The target is a DUF4279 domain-containing protein from Leptospira, or possibly one domain of it. Its binding site combines an exposed β-strand with a neighbouring, largely hydrophobic surface.

Target sequence: MIQNTQVKVDFSLIGDEFSPEYISQVLSLTPTETYRKGEDFVFGKTVLQRKETCWSLATNYEESLDINIQLDKVIVQLEDKIEAIIALMEKYNLITKIFIVIYIKDDQSPAMYFHSEKIDFFQRIRSNVEFDLYVV

Starting minibinder, 65 residues: NEEEEDRRRFEIEIIFFLKGGLRITARIKEPARARPLADALKEYLIRNIGAERIEVFYRPLPPLR

The predicted pose of the binder on its target:
């Protein structure tokens, strides 16, 4: 059980058929997680298959009072690679998603507004942004 | 039974439509009896994310096992 509010931020490139290893090579980045469409994975006692291929770069869950802290940790790795990301998206029909997962403990809500440069970044990479908030 | 209602869960989904086609989606999940807190979080997000248009949905979720 967590003791304080936790934040995790994940940037993902998601698509049908592409090589996550090639993404890593082109971007000169080490991803946090990759998987390929059709790959088995276990969910509870069920074996399921991945419906999409994914390359992702994420923080750990961290104690935080401001989501911009975790956003910055991801964005700083990507901001000089935007043109390469767009080219890969167009070449392989990828989408970008930014996930912000928050576990809120005891009403300790973090700051959840975006500094304007974050909005600019999301628009430049054509990313959707998703919050998942769990009140615990 | 308040404990049985506490096991029921719901989700508030908020879709924020920003300039330039940017979309931000927030999902707040919690037990049914904690809805006043979830509504306060919803109002906080609406106040602090400057969107051109907002859509709000309330959905029940299956109980946890």

The binder's second strand pairs with target residues Val129 to Val135 through backbone hydrogen bonds, while its second helix rests against target Ile104, Asp107, Met112 and Val135. All structures and outcomes here come from computed models of the two proteins together, and none is measured. Each trial edits the current lead, the best design so far, and is compared with it.

## Trial 1: T25S

What happens when T25S removes a methyl group from the binder's pairing strand?

Prediction: The edit is neutral, and the starting design remains the current lead. Serine makes the same backbone hydrogen bonds to target Val129 and Phe131 as threonine, suggesting that the methyl matters little.

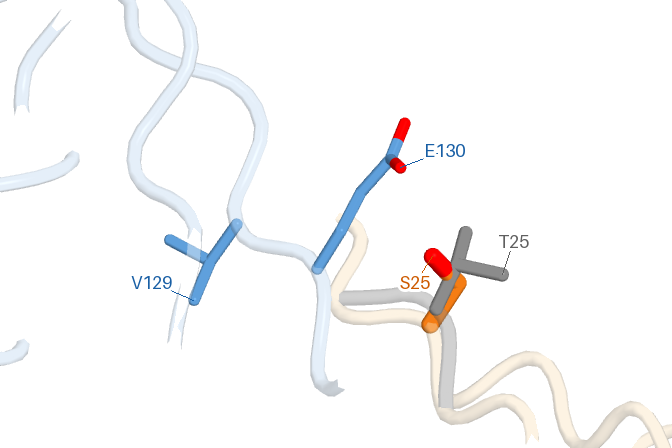
T25S near target Val129 and Glu130, with the old side chain in gray, the new one in orange and target residues in blue. Each close-up shows one of several predicted models, with close polar atoms joined by dashes; only those that persist from model to model count as bonds in the text.

## Trial 2: Y44W

How does the binder's second helix take the larger ring of Y44W?

Prediction: The edit is deleterious and is dropped. Binder Tyr44 lies against target Met112 and hydrogen-bonds to its backbone. Tryptophan gives up both interactions for contact with target Tyr113, apparently a poor exchange.

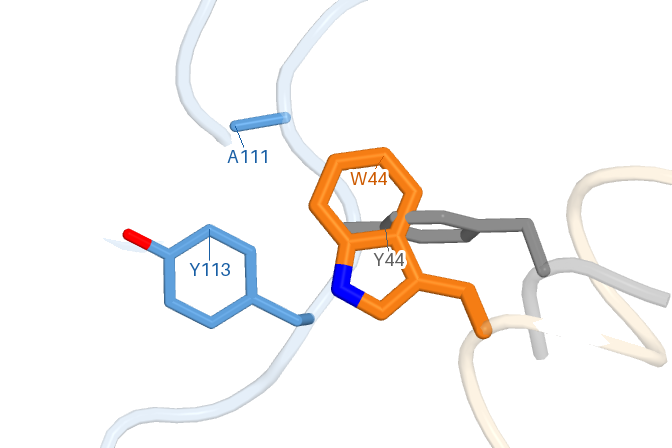
Y44W near target Ala111 and Tyr113, with the old binder laid onto the new pose.

## Trial 3: L22V

What does shortening a hydrophobic side chain with L22V do?

Prediction: It is damaging, so leucine stays. Binder Leu22 reaches Ile119, Phe122 and Gln123 on a target helix, whereas valine touches only Gln123, and binder Lys19 loses its backbone hydrogen bond to that residue. Valine seems too short to cover this patch.

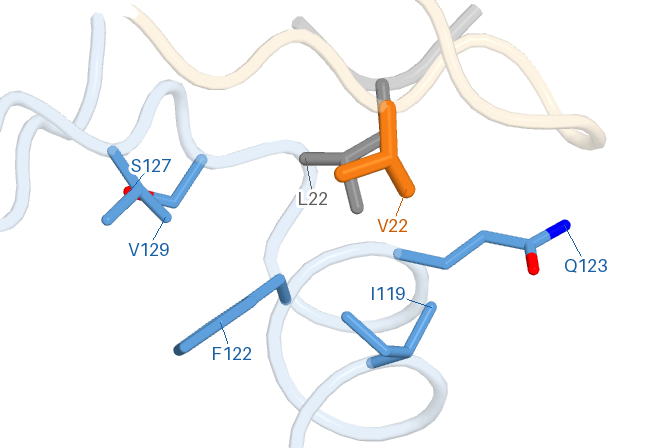
L22V with target Ile119, Phe122, Gln123, Ser127 and Val129.

## Trial 4: L37F

How does an aromatic ring fare when L37F places it in the binder's second helix?

Prediction: The edit is deleterious and is set aside. Phenylalanine keeps leucine's contacts with target Asp107 and Val135 and adds Ile104. The contacts do not explain the loss, but they show that touching more residues need not help.

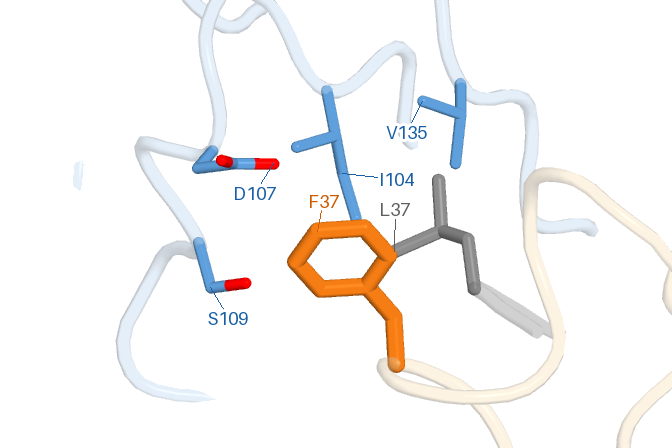
L37F among target Ile104, Asp107, Ser109 and Val135, with the old binder laid onto the new pose.

## Trial 5: Y44F

What if Y44F keeps the ring and removes only its hydroxyl?

Prediction: This is damaging, and tyrosine is retained. Phenylalanine still meets target Met112 and also reaches Tyr113, but it cannot hydrogen-bond to the Met112 backbone. Both replacements lose that bond, which points to the hydroxyl as important.

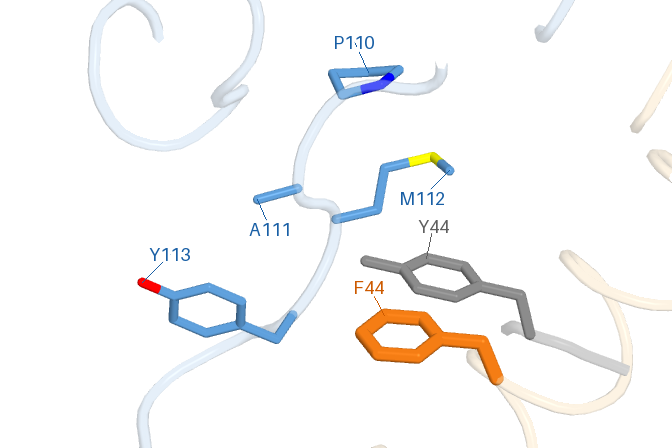
Y44F beside target Pro110, Ala111, Met112 and Tyr113.

## Trial 6: K29S

What follows when K29S shortens a side chain near the end of the pairing strand?

Prediction: The edit is deleterious and is not kept. Serine holds on to target Leu133 and still touches Tyr134, but loses lysine's hydrogen bond to Tyr134 and its backbone pairing with Val135. The binder also shifts, and its Leu22 loses target Ile119 and Gln123, so the cost may be spread across the interface.

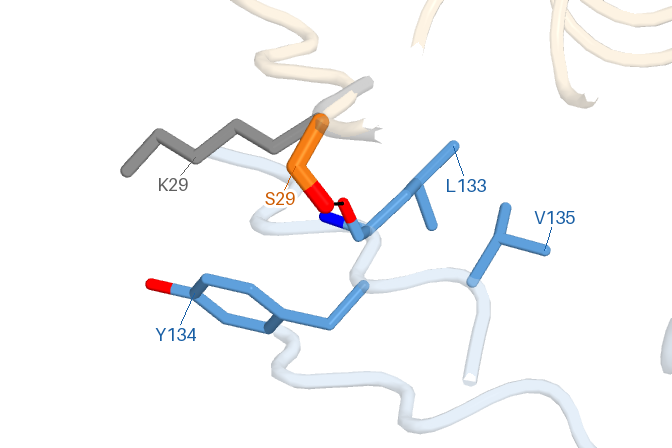
K29S beside target Leu133, Tyr134 and Val135.

## Trial 7: F17L

Does F17L, in the binder's first strand, make a difference?

Prediction: The edit is beneficial and joins the current lead. Neither phenylalanine nor leucine touches the target consistently, so the contacts offer no explanation. An effect on the binder's own packing is one possibility.

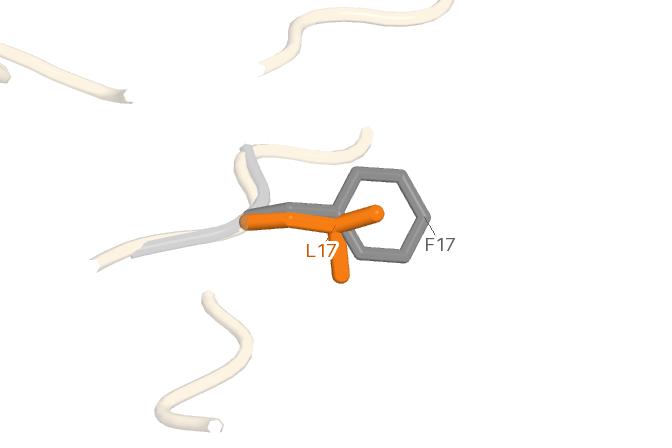
F17L, with no target residue close enough to be drawn.

## Trial 8: E30Y

What comes of trading a charge for a ring with E30Y?

Prediction: The edit is strongly advantageous and is carried forward with F17L. In the current lead, binder Glu30 has no stable target contact. Tyrosine settles against target Val135, and neighbouring binder Pro31 joins it. A broad ring probably suits this nonpolar side chain better than a carboxylate does.

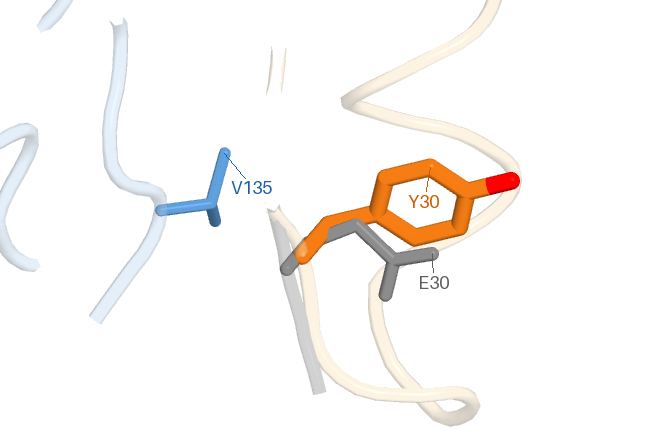
E30Y next to target Val135.

## Trial 9: K29F

How does a ring do one position earlier, with K29F?

Prediction: It is neutral, and lysine stays. Phenylalanine preserves the backbone bonds to target Leu133 and Val135 and the packing against Tyr134. Its added contact with target Asp132 brings no evident gain.

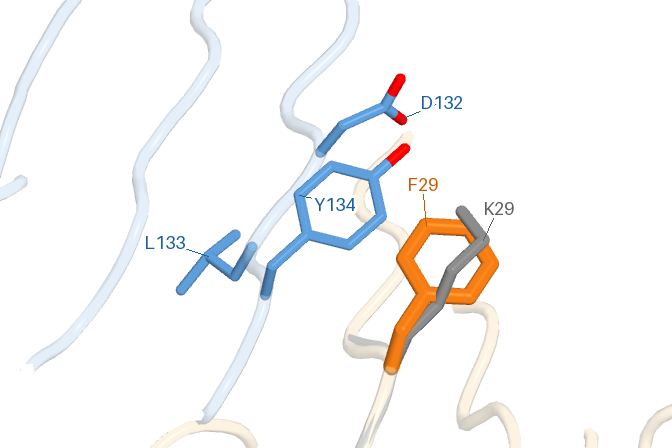
K29F with target Asp132, Leu133 and Tyr134.

## Trial 10: R23K

Does the kind of positive side chain matter in R23K?

Prediction: The edit is tolerated, leaving the current lead unchanged. Both residues pair with target Val129 through the backbone, which likely explains why they are interchangeable.

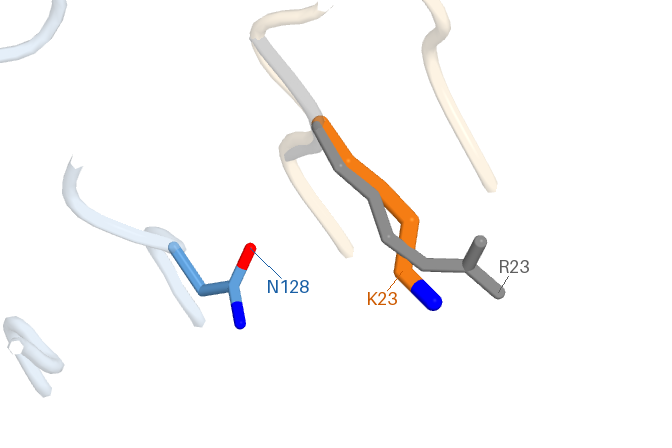
R23K near target Asn128.

## Trial 11: R27M

What happens when R27M removes a charge from the pairing strand?

Prediction: The effect is neutral, and the edit is not adopted. Methionine loses arginine's salt bridge to target Glu130 but keeps the backbone bonds to Phe131 and Leu133. The salt bridge appears dispensable, as charge pairs exposed to water often are.

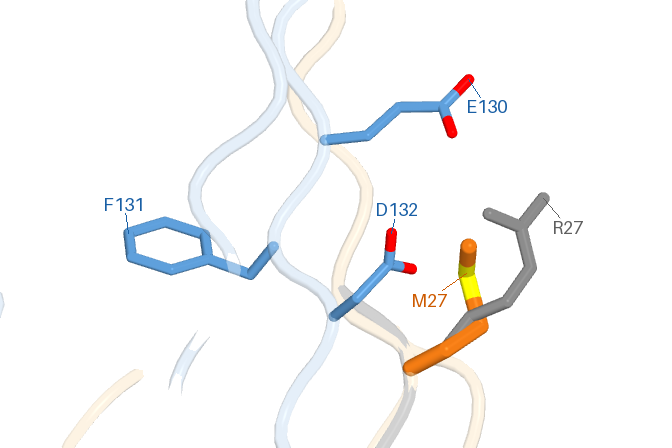
R27M beside target Glu130, Phe131 and Asp132.

## Trial 12: K29S

How does K29S fare in a binder that now carries F17L and E30Y?

Prediction: Here it is tolerated, though not kept. Like lysine, serine pairs with both target Leu133 and Val135 and touches Tyr134. Binder Tyr30 may now steady this end of the strand, so an edit's effect can depend on its surroundings.

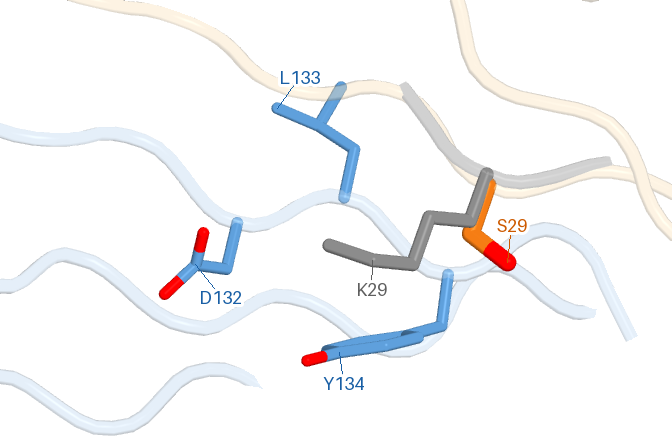
K29S with target Asp132, Leu133 and Tyr134.

## Trial 13: L18R

What does L18R do by adding a charge to the binder's first strand?

Prediction: It is neutral, and the current lead stands. Leucine and arginine both only graze target Ile119, suggesting a peripheral position. Binder Asn48 loses contact with target Tyr113 at no apparent cost.

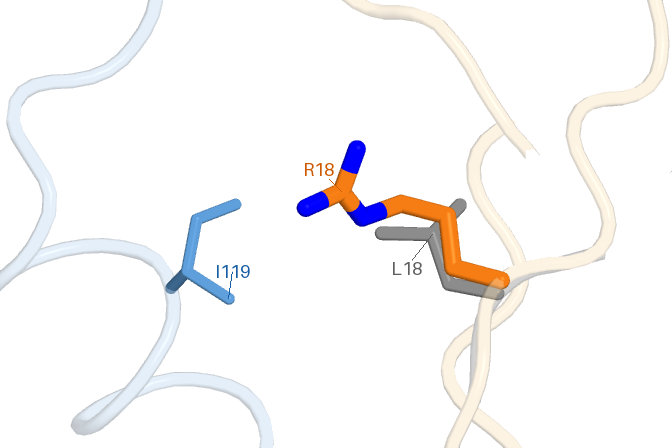
L18R near target Ile119.

## Trial 14: L37R

How does the binder's second helix respond to a positive charge from L37R?

Prediction: The edit is tolerated, but leucine remains. Arginine keeps the contact with target Val135, forms a salt bridge with Asp107, and hydrogen-bonds to the backbones of Asp106 and Val136. Binder Pro31 meanwhile loses target Val135. That loss, or the cost of stripping water from charged groups, may offset the new bonds.

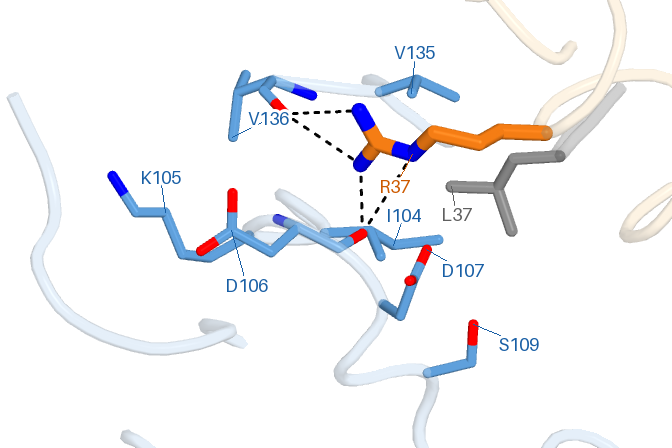
L37R among target residues including Asp106, Asp107, Val135 and Val136.

## Trial 15: I28F

What results when I28F enlarges a hydrophobic side chain on the pairing strand?

Prediction: The edit is severely damaging and is discarded. Both residues contact target Leu133, but with phenylalanine present, binder Leu41 loses target Ile104 and meets Met112. The ring may crowd the packing between strand and helix, although the contact changes alone hardly explain so large a loss.

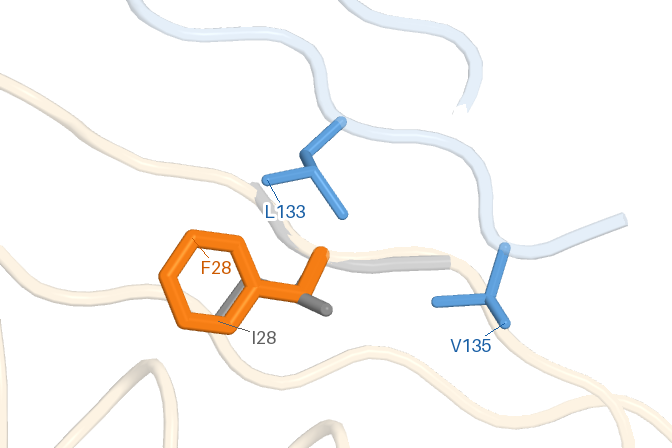
I28F beside target Leu133 and Val135.

## Trial 16: K29R

What changes when K29R offers the same charge on a broader group?

Prediction: The outcome is neutral, so lysine is retained. Arginine keeps the existing contacts and adds a salt bridge to target Asp132 and a hydrogen bond to Tyr134. Extra polar bonds seem to be worth little here.

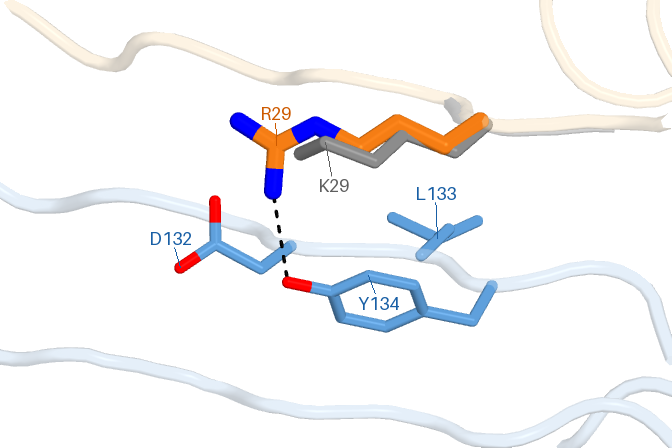
K29R with target Asp132, Leu133 and Tyr134.

## Trial 17: T25E

How does the pairing strand take a negative charge from T25E?

Prediction: It is tolerated, without displacing the current lead. Glutamate sits near the like-charged target Glu130, yet the backbone bonds to Val129 and Phe131 persist. Water may screen the repulsion.

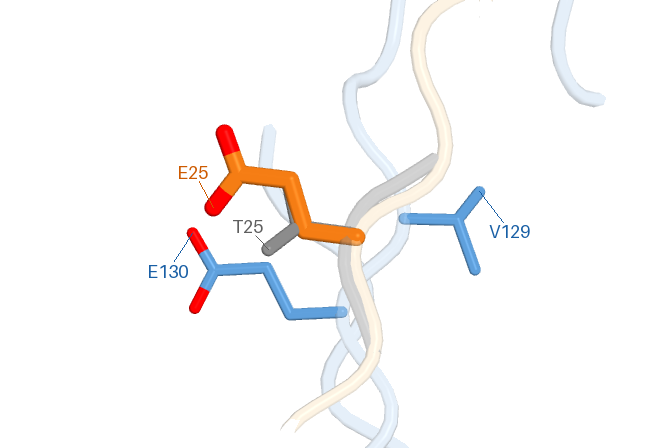
T25E near target Val129 and Glu130.

## The resulting design

The best design carries F17L and E30Y, which together are predicted to be strongly beneficial relative to the start.

Final sequence: NEEEEDRRRFEIEIIFLLKGGLRITARIKYPARARPLADALKEYLIRNIGAERIEVFYRPLPPLR

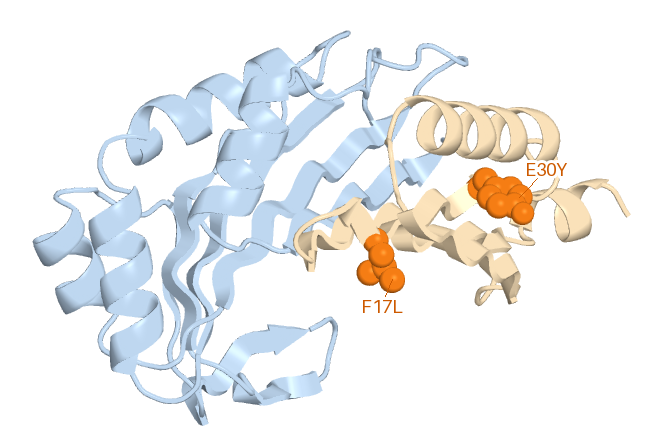
The whole final complex, with the target in pale blue, the binder in pale orange and the side chains changed by F17L and E30Y as orange spheres.

## What this target wants

The predictions favor a binder strand whose backbone, at positions 23, 25, 27 and 29, pairs with target Val129, Phe131, Leu133 and Val135. Side chains at these positions can vary as long as the pairing holds, and gaining or losing a salt bridge makes little difference.

The models are more selective about packing. They favor binder Leu22 against the target helix, Ile28 against target Leu133, and Tyr44 with its hydroxyl bonded to the target Met112 backbone. Binder Tyr30 against target Val135 gives the largest predicted gain, and binder Leu17 helps without steady contact. Binder position 37 accepts leucine or arginine. Binder Ile24, Ala26, Leu41 and Leu45 also cover hydrophobic target surface, though they are untested.

The predictions argue against shortening binder Leu22, placing phenylalanine at 37 or especially 28, losing the hydrogen bond at 44, and using serine at 29 in the starting design, where the end of the strand comes unpaired.